Q: The target is [ribosomal protein bS18]-alanine N-acetyltransferase from Gammaproteobacteria: MTLTPHPSPSRVTTATGLELTFRPLASADIEVVMALEKQVQSHPWRRSSYDDCLTGRHHCWLAEHRGQLVGFVVVTWAAGDAELLNIAVAPNRQRQGVGQALLDLMLAQVKPFASMVFLEVRVSNHSAIAFYEREQFFELGQRPNYYPTARGREDALILARQL

The starting design is an 82-residue minibinder: GLSDAEVEALLREYGLGDVLAFYERIDDPEEKRFVKSIMNFWARELLYYRDDPEALQLIRNIKNRVLPLLKRFYEALLRRRQ

Predicted starting complex, target first:
């Protein structure tokens, strides 16, 4: 059985006035998405992780402004839960509502399939945690020594939001 | 995944039975599904860490921080409907 994603809006204007268009990831986009992720993530995904988005196991949407990639989001769902797997916003577009717009899109897509969305984030990533808390995520748990660091490991904070 | 009986057994085994009584009090279907998702998530975490010394830290975090926040959230929802 092939799951069909819920239709997404083709255009959205952020609260700061930035116009975004959304579209699903295609194979031709993987290099530019990986390049964006490398700019903003300490441990970016390998190419093979994006291959799951092409098979339909994971769902990835791109946000574009004037034809330029400005962000993306990756989510999966199974058994009544959704997991936000990755989200990134281009450095020059941060704090302009792109992250919120991507999150809103993802929430609308998973709502028919899940009661909860959760995510994992490094406990040291204070800016991401603050963003998620503003977006009504709350702490659900913590996985000890989950993420590698330069000198050891750090915990993951598990955040969740009701759908 | 885990069955409802397996989830309940894991939660009771680790001293989290308070959440089961709390869950039974919820009448709103969306809220009940949400709390159910939380219970399922905790059961999977407990199963994953079953033979790991870190399981004690996980249990303490749930009991001392997360569960009280969830109870306060639920109590606020009940108050809004009265």
């Amino acid at each position: 059985m092939t799951l069909t994603p819920h239709p997404s809006p083709s255009r959205v204007t952020t609260a700061t006035g930035l116009e975004l268009t959304f579209r699903p990831l295609a194979s031709a986009d993987i290099e530019v998405v990986m390049a964006l992720e490398k700019q903003v993530q300490s441990h970016p995904w390998r190419r093979s992780s994006y291959d799951d988005c092409l098979t339909g196991r994971h769902h990835c949407w791109l946000a574009e402004h004037r034809g330029q990639l400005v962000g993306f989001v990756v989510v999966t769902w199974a058994a009544g839960d959704a997991e936000l797997l990755n989200i990134a916003v281009a450095p020059n577009r941060q704090r302009q509502g792109v992250g919120q717009a991507l999150l809103d899109l993802m929430l609308a897509q998973v709502k028919p399939f899940a009661s909860m969305v959760f995510l994992e984030v490094r406990v040291s990533n204070h800016s991401a945690i603050a963003f998620y808390e503003r977006e009504q995520f709350f702490e659900l748990g913590q996985r000890p020594n989950y993420y590698p660091t330069a000198r050891g490991r750090e915990d993951a904070l598990i955040l969740a939001r009701q759908l | 995944g885990l069955s409802d009986a397996e989830v309940e057994a894991l939660l009771r085994e680790y001293g989290l039975g308070d959440v089961l009584a709390f869950y039974e009090r919820i009448d709103d279907p969306e809220e009940k599904r949400f709390v159910k998702s939380i219970m399922n998530f905790w059961a999977r975490e407990l199963l994953y860490y079953r033979d790991d010394p870190e399981a004690l830290q996980l249990i303490r975090n749930i009991k001392n921080r997360v569960l009280p926040l969830l109870k306060r959230f639920y109590e606020a929802l009940l108050r809004r409907r009265q």

Where do they meet?

A: Mainly along the target's strands. From binder helix 3, F34, I38, F41 and W42 cover a largely hydrophobic patch that includes target M116, F138, L140 and I158. Binder helix 4 lies beside target E139 and P144. Every structure and outcome here is a computational prediction, not a measurement.

Q: Taking this design as the template, is E54A a gain, a loss or neutral for binding?

A: Neutral, as predicted. Binder E54, in helix 4, rests against target P144, which alanine only grazes. That contact seems to matter little, and the template keeps E54.

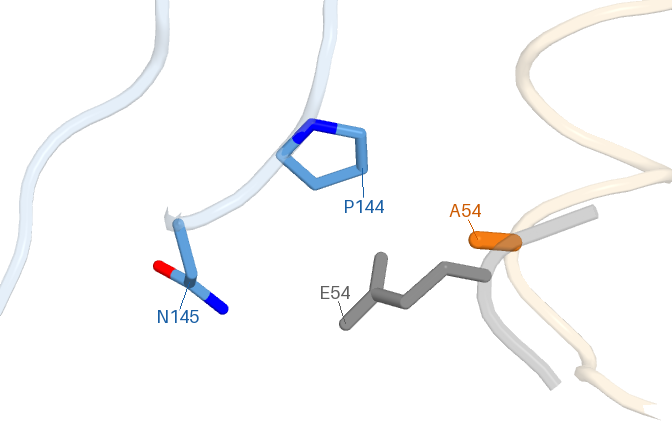
E54A near target P144 and N145, with the old side chain gray, the new one orange and target residues blue. Only one of the repeated predictions is pictured each time, with dashes for its possible hydrogen bonds; a bond that most other predictions lack is treated as absent in the text.

Q: Does L58R strengthen binding?

A: Yes, predicted binding is far stronger, and this mutant becomes the template. In helix 4, leucine hardly reaches target Q142, while the longer arginine lies against it. Binder E31, F41 and I62 also gain contacts as R44, E54 and N61 lose theirs, so the benefit may involve a resettling of the interface.

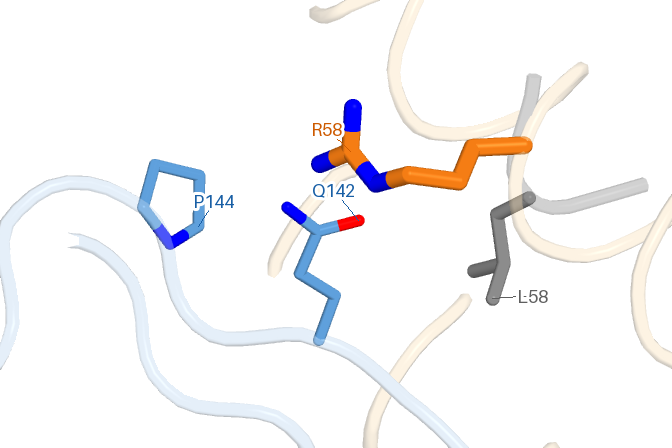
L58R with target Q142 and P144, the old binder laid onto the new pose.

Q: Is F41V/E45H worse at binding than the template?

A: Yes, it is predicted to be far worse. In helix 3, F41 covers target L140, G141 and I158, and E45 forms a salt bridge with target R143. The mutant cannot be placed reliably. Valine's shorter reach or the missing negative charge could each be responsible.

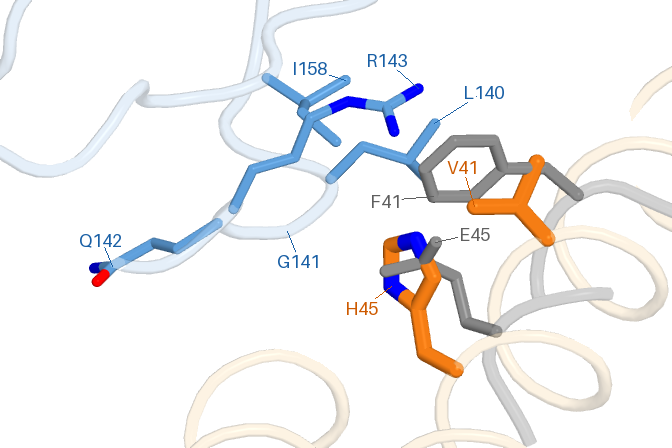
F41V/E45H with target L140, G141, Q142, R143 and I158.

Q: How would E31F/F41V change the interaction?

A: It would be expected to weaken it greatly. These helix 3 substitutions remove E31's hydrogen bond to target Q162 and the F41 ring, and no dependable binding arrangement emerges. F41V is common to this mutant and the previous one, which casts suspicion on it without isolating it.

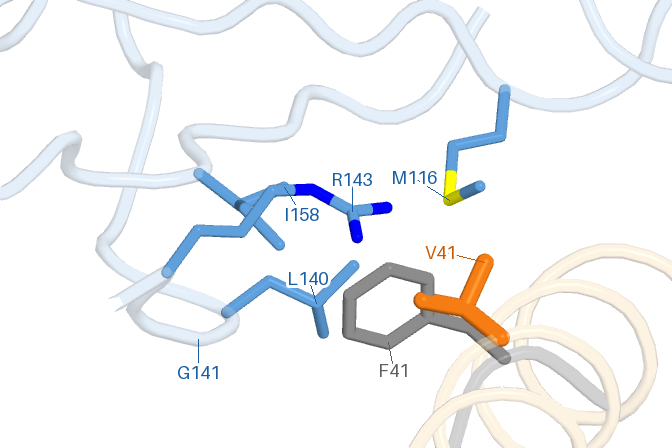
F41V with target M116, L140, G141, R143 and I158.

Q: Does F34Y/S37T gain or lose affinity?

A: It loses a great deal of predicted affinity. In helix 3, F34 sits among target M116, F138, R161 and Q162, while tyrosine keeps only M116 and Q162. Threonine preserves serine's hydrogen bond to target D81 and adds contact with target F118. The tyrosine hydroxyl may fit poorly, but either substitution could contribute.

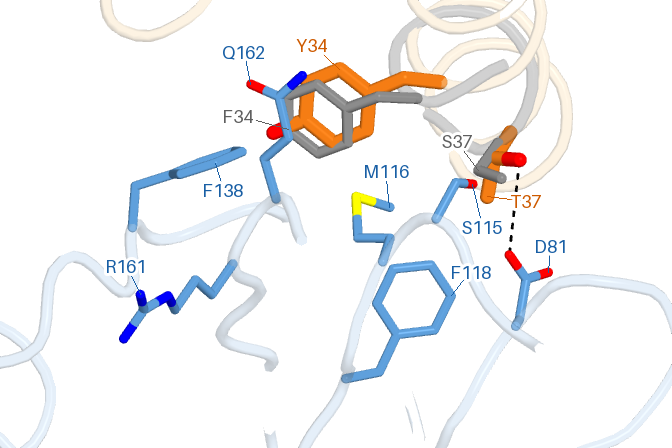
F34Y/S37T with target D81, M116, F118, F138, R161 and Q162.

Q: Would F41M bind less well than the template?

A: Yes, far less well in the prediction, and its placement is uncertain. Methionine is hydrophobic but flexible, so the surface at target L140, G141 and I158 probably needs the broad, rigid ring. That also fits both mutants containing F41V.

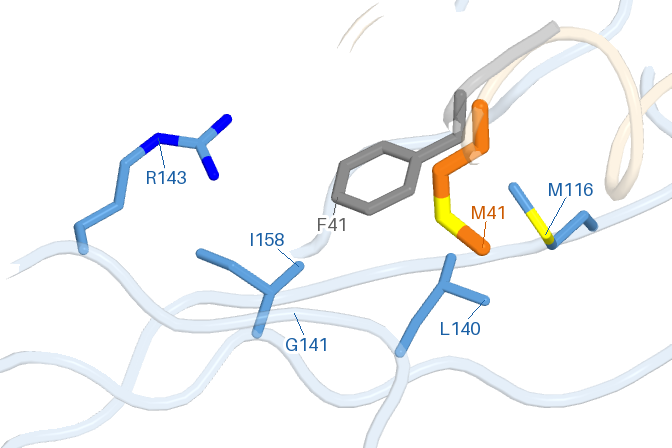
F41M laid onto the earlier design's pose, with target L140, G141 and I158.

Q: Is F73Y a gain, a loss or neutral?

A: A large predicted loss. F73, in helix 4, has no consistent contact with the target, and the mutant has no trustworthy docked position, so the contacts do not explain this result.

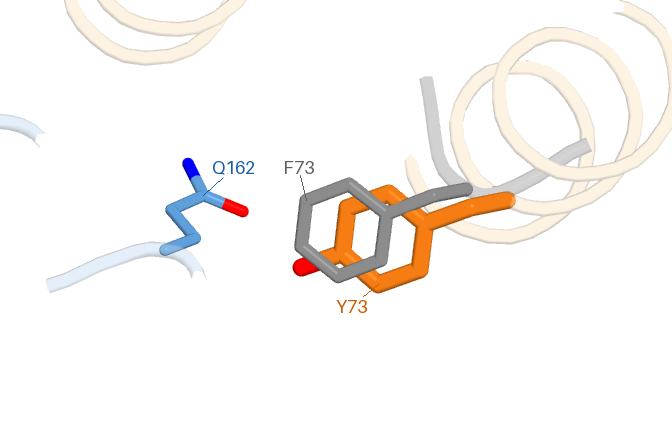
F73Y with target Q162.

Q: Does E30A strengthen binding?

A: No, computed binding stays about the same. Alanine gives up the salt bridge from helix 3 to target K111, and binder F34 loses contact with target R161. Neither seems essential, and the template is unchanged.

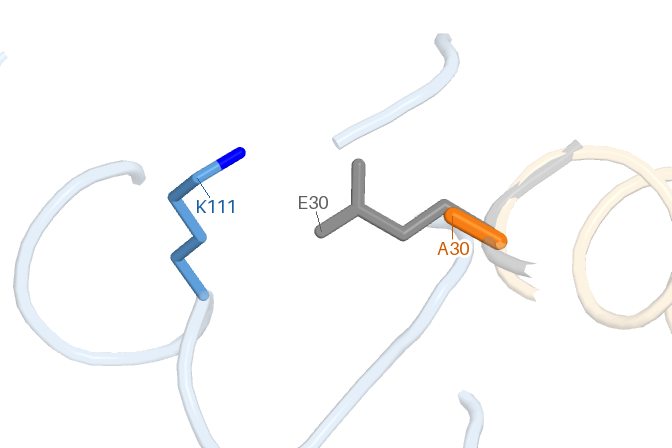
E30A with target K111.

Q: Is I62L/V66R a worse binder than the template?

A: Yes, it is modelled as far worse. In helix 4, I62 lies along target E139, L140 and G141, and V66 meets target F138. The mutant's position is unresolved. Leucine branches differently and arginine brings bulk and charge to a nonpolar contact, so either might spoil the fit.

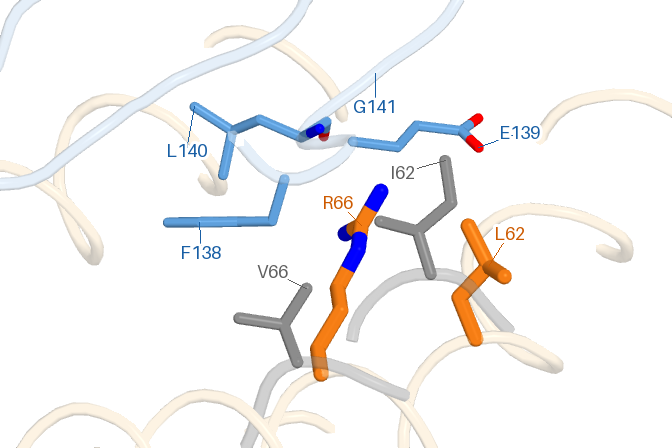
I62L/V66R laid onto the earlier design's pose, with target F138, E139, L140 and G141.

Q: How would E30Q change the interaction?

A: It likely wouldn't change its strength, according to the prediction. Glutamine trades the salt bridge with target K111 for a hydrogen bond to the backbone of target L163. As with alanine, the charge looks dispensable, though the template retains E30.

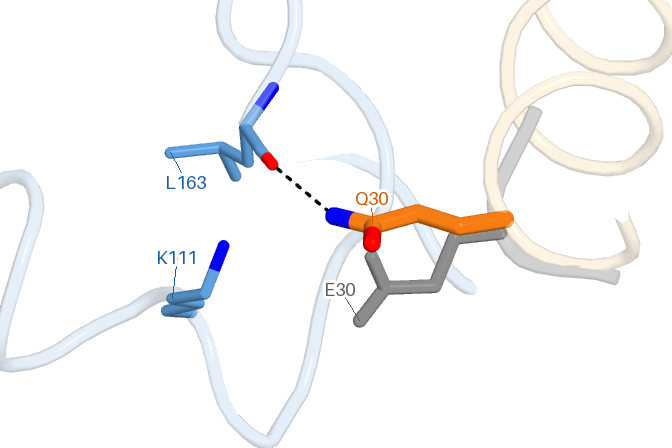
E30Q with target K111 and L163.

Q: Does F34R gain or lose affinity against the template?

A: Its expected affinity falls sharply. Arginine still touches target M116 and Q162, adds S115 and hydrogen-bonds to the L163 backbone, but loses target F138 and R161. It also brings positive charge close to target K111. Lost aromatic packing and repulsion plausibly outweigh the new bond.

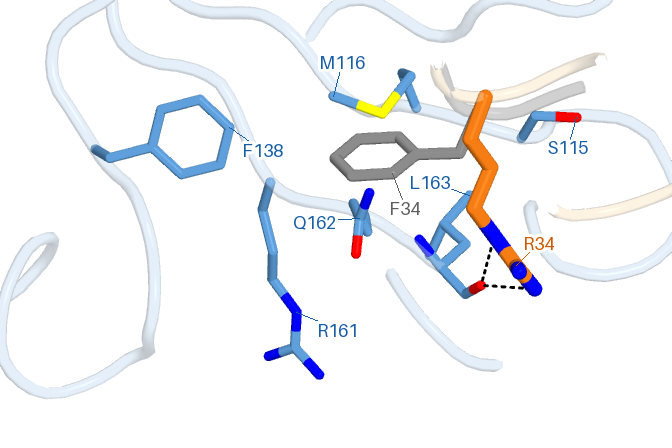
F34R with target S115, M116, F138, R161, Q162 and L163.

Q: Would F34M bind less well?

A: Yes, it is predicted to bind much less well. Phenylalanine nestles against target M116 and F138, whereas methionine yields no convincing complex. As at binder position 41, hydrophobicity alone appears insufficient.

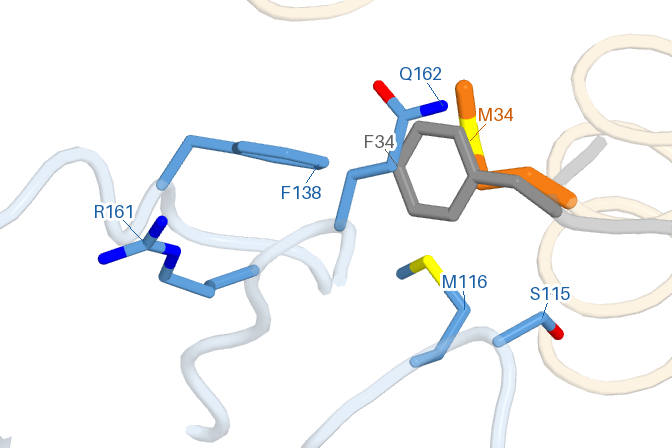
F34M with target S115, M116, F138, R161 and Q162.

Q: How would you label F73M: gain, loss or neutral?

A: A predicted gain, and it joins L58R in the template. Phenylalanine has no lasting target contact here, while methionine brushes target Q162, and binder L69 now meets target F138. A flexible, nonpolar side chain may let helix 4 settle in a way that phenylalanine and tyrosine do not.

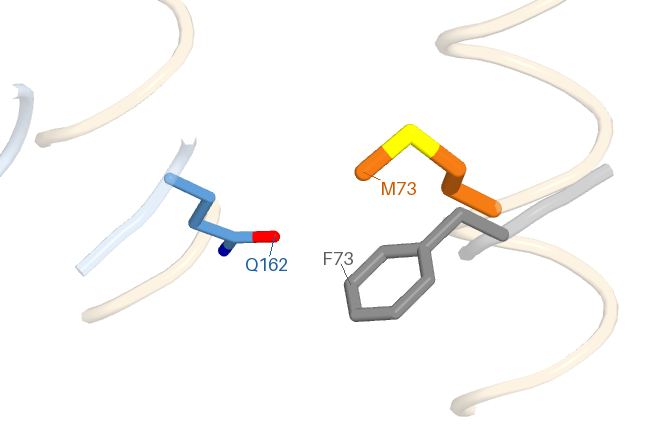
F73M with target Q162.

Q: Does I62S strengthen binding?

A: No, modelled binding gets weaker. Isoleucine fits against target E139, L140 and G141, which the small, polar serine only skims. Binder R44 and R58 gain salt bridges to target D81 and D155, respectively, and binder Y49 reaches target P144, but these apparently do not replace the lost packing.

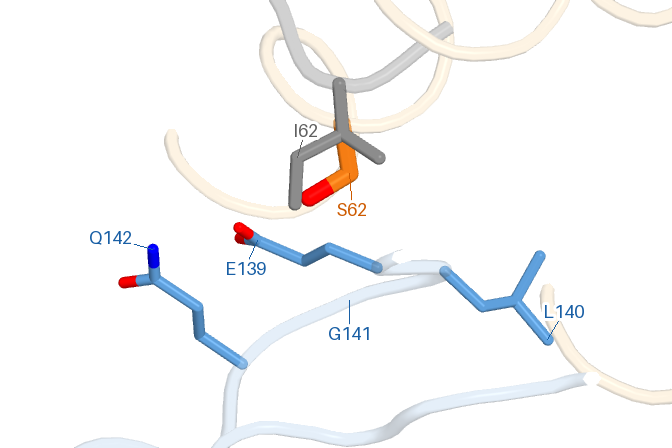
I62S with target E139, L140, G141 and Q142.

Q: Is E31F/R80A worse at binding than the template?

A: No, it is predicted to be better, and both substitutions are carried forward. F31 lies against target Q162 in place of glutamate's hydrogen bond. Binder position 80, in helix 4, has no stable target contact before or after. The new packing may help, but neither substitution is tested alone. Since E31F is tolerated here, F41V looks the likelier cause of the E31F/F41V loss.

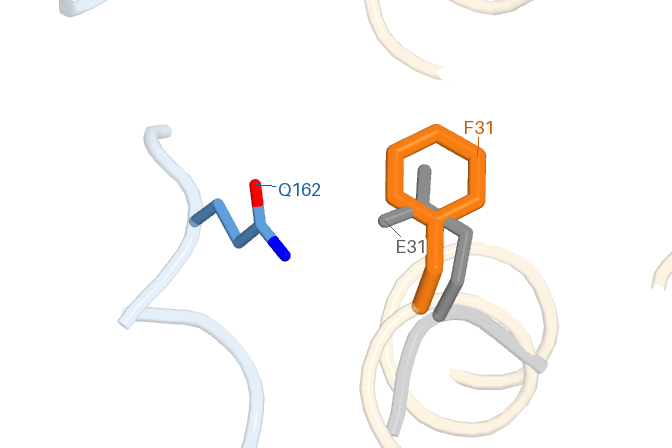
E31F with target Q162.

Q: Would F34Y alone bind less well than this template?

A: Yes, predicted binding is far weaker. Tyrosine touches target M116, F138, R161 and Q162 just as phenylalanine does, so the contacts offer no explanation. Partly burying a hydroxyl without a good partner is one possibility, consistent with F34Y/S37T.

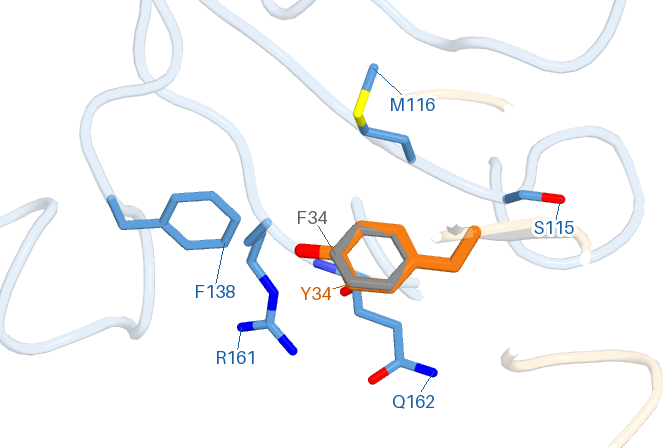
F34Y with target S115, M116, F138, R161 and Q162.

Q: Which design ranks best overall?

A: The E31F/L58R/F73M/R80A mutant, which has a confidently modelled interface and is predicted to bind far better than the start. Its sequence is: GLSDAEVEALLREYGLGDVLAFYERIDDPEFKRFVKSIMNFWARELLYYRDDPEALQRIRNIKNRVLPLLKRMYEALLRARQ

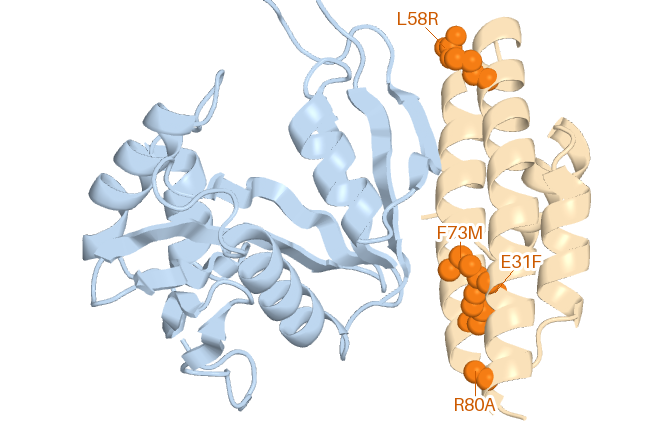
The whole final complex, with the target pale blue, the binder pale orange and side chains that differ from the start as orange spheres.

Q: What does this target want from a binder?

A: The predictions favor phenylalanine at binder positions 34 and 41, the first against target M116 and F138, the second over target L140, G141 and I158. In helix 4, they favor a long arginine at 58 reaching target Q142, isoleucine at 62 along the strand, and flexible methionine at 73. Binder F31 and A80 are favored as a pair.

The best model also keeps hydrogen bonds from binder S37 to target D81 and from binder W42 to the target L140 backbone, plus salt bridges from binder E45 and R65 to target R143 and E139, though none is tested separately. Binder positions 30 and 54 tolerate losing their charge.

The predictions argue against tyrosine, arginine or methionine at 34, methionine and probably valine at 41, serine at 62, tyrosine at 73, and the I62L/V66R pair. Across these mutants, added polar contacts do not appear to compensate for losing well-fitted nonpolar packing on the target's strands.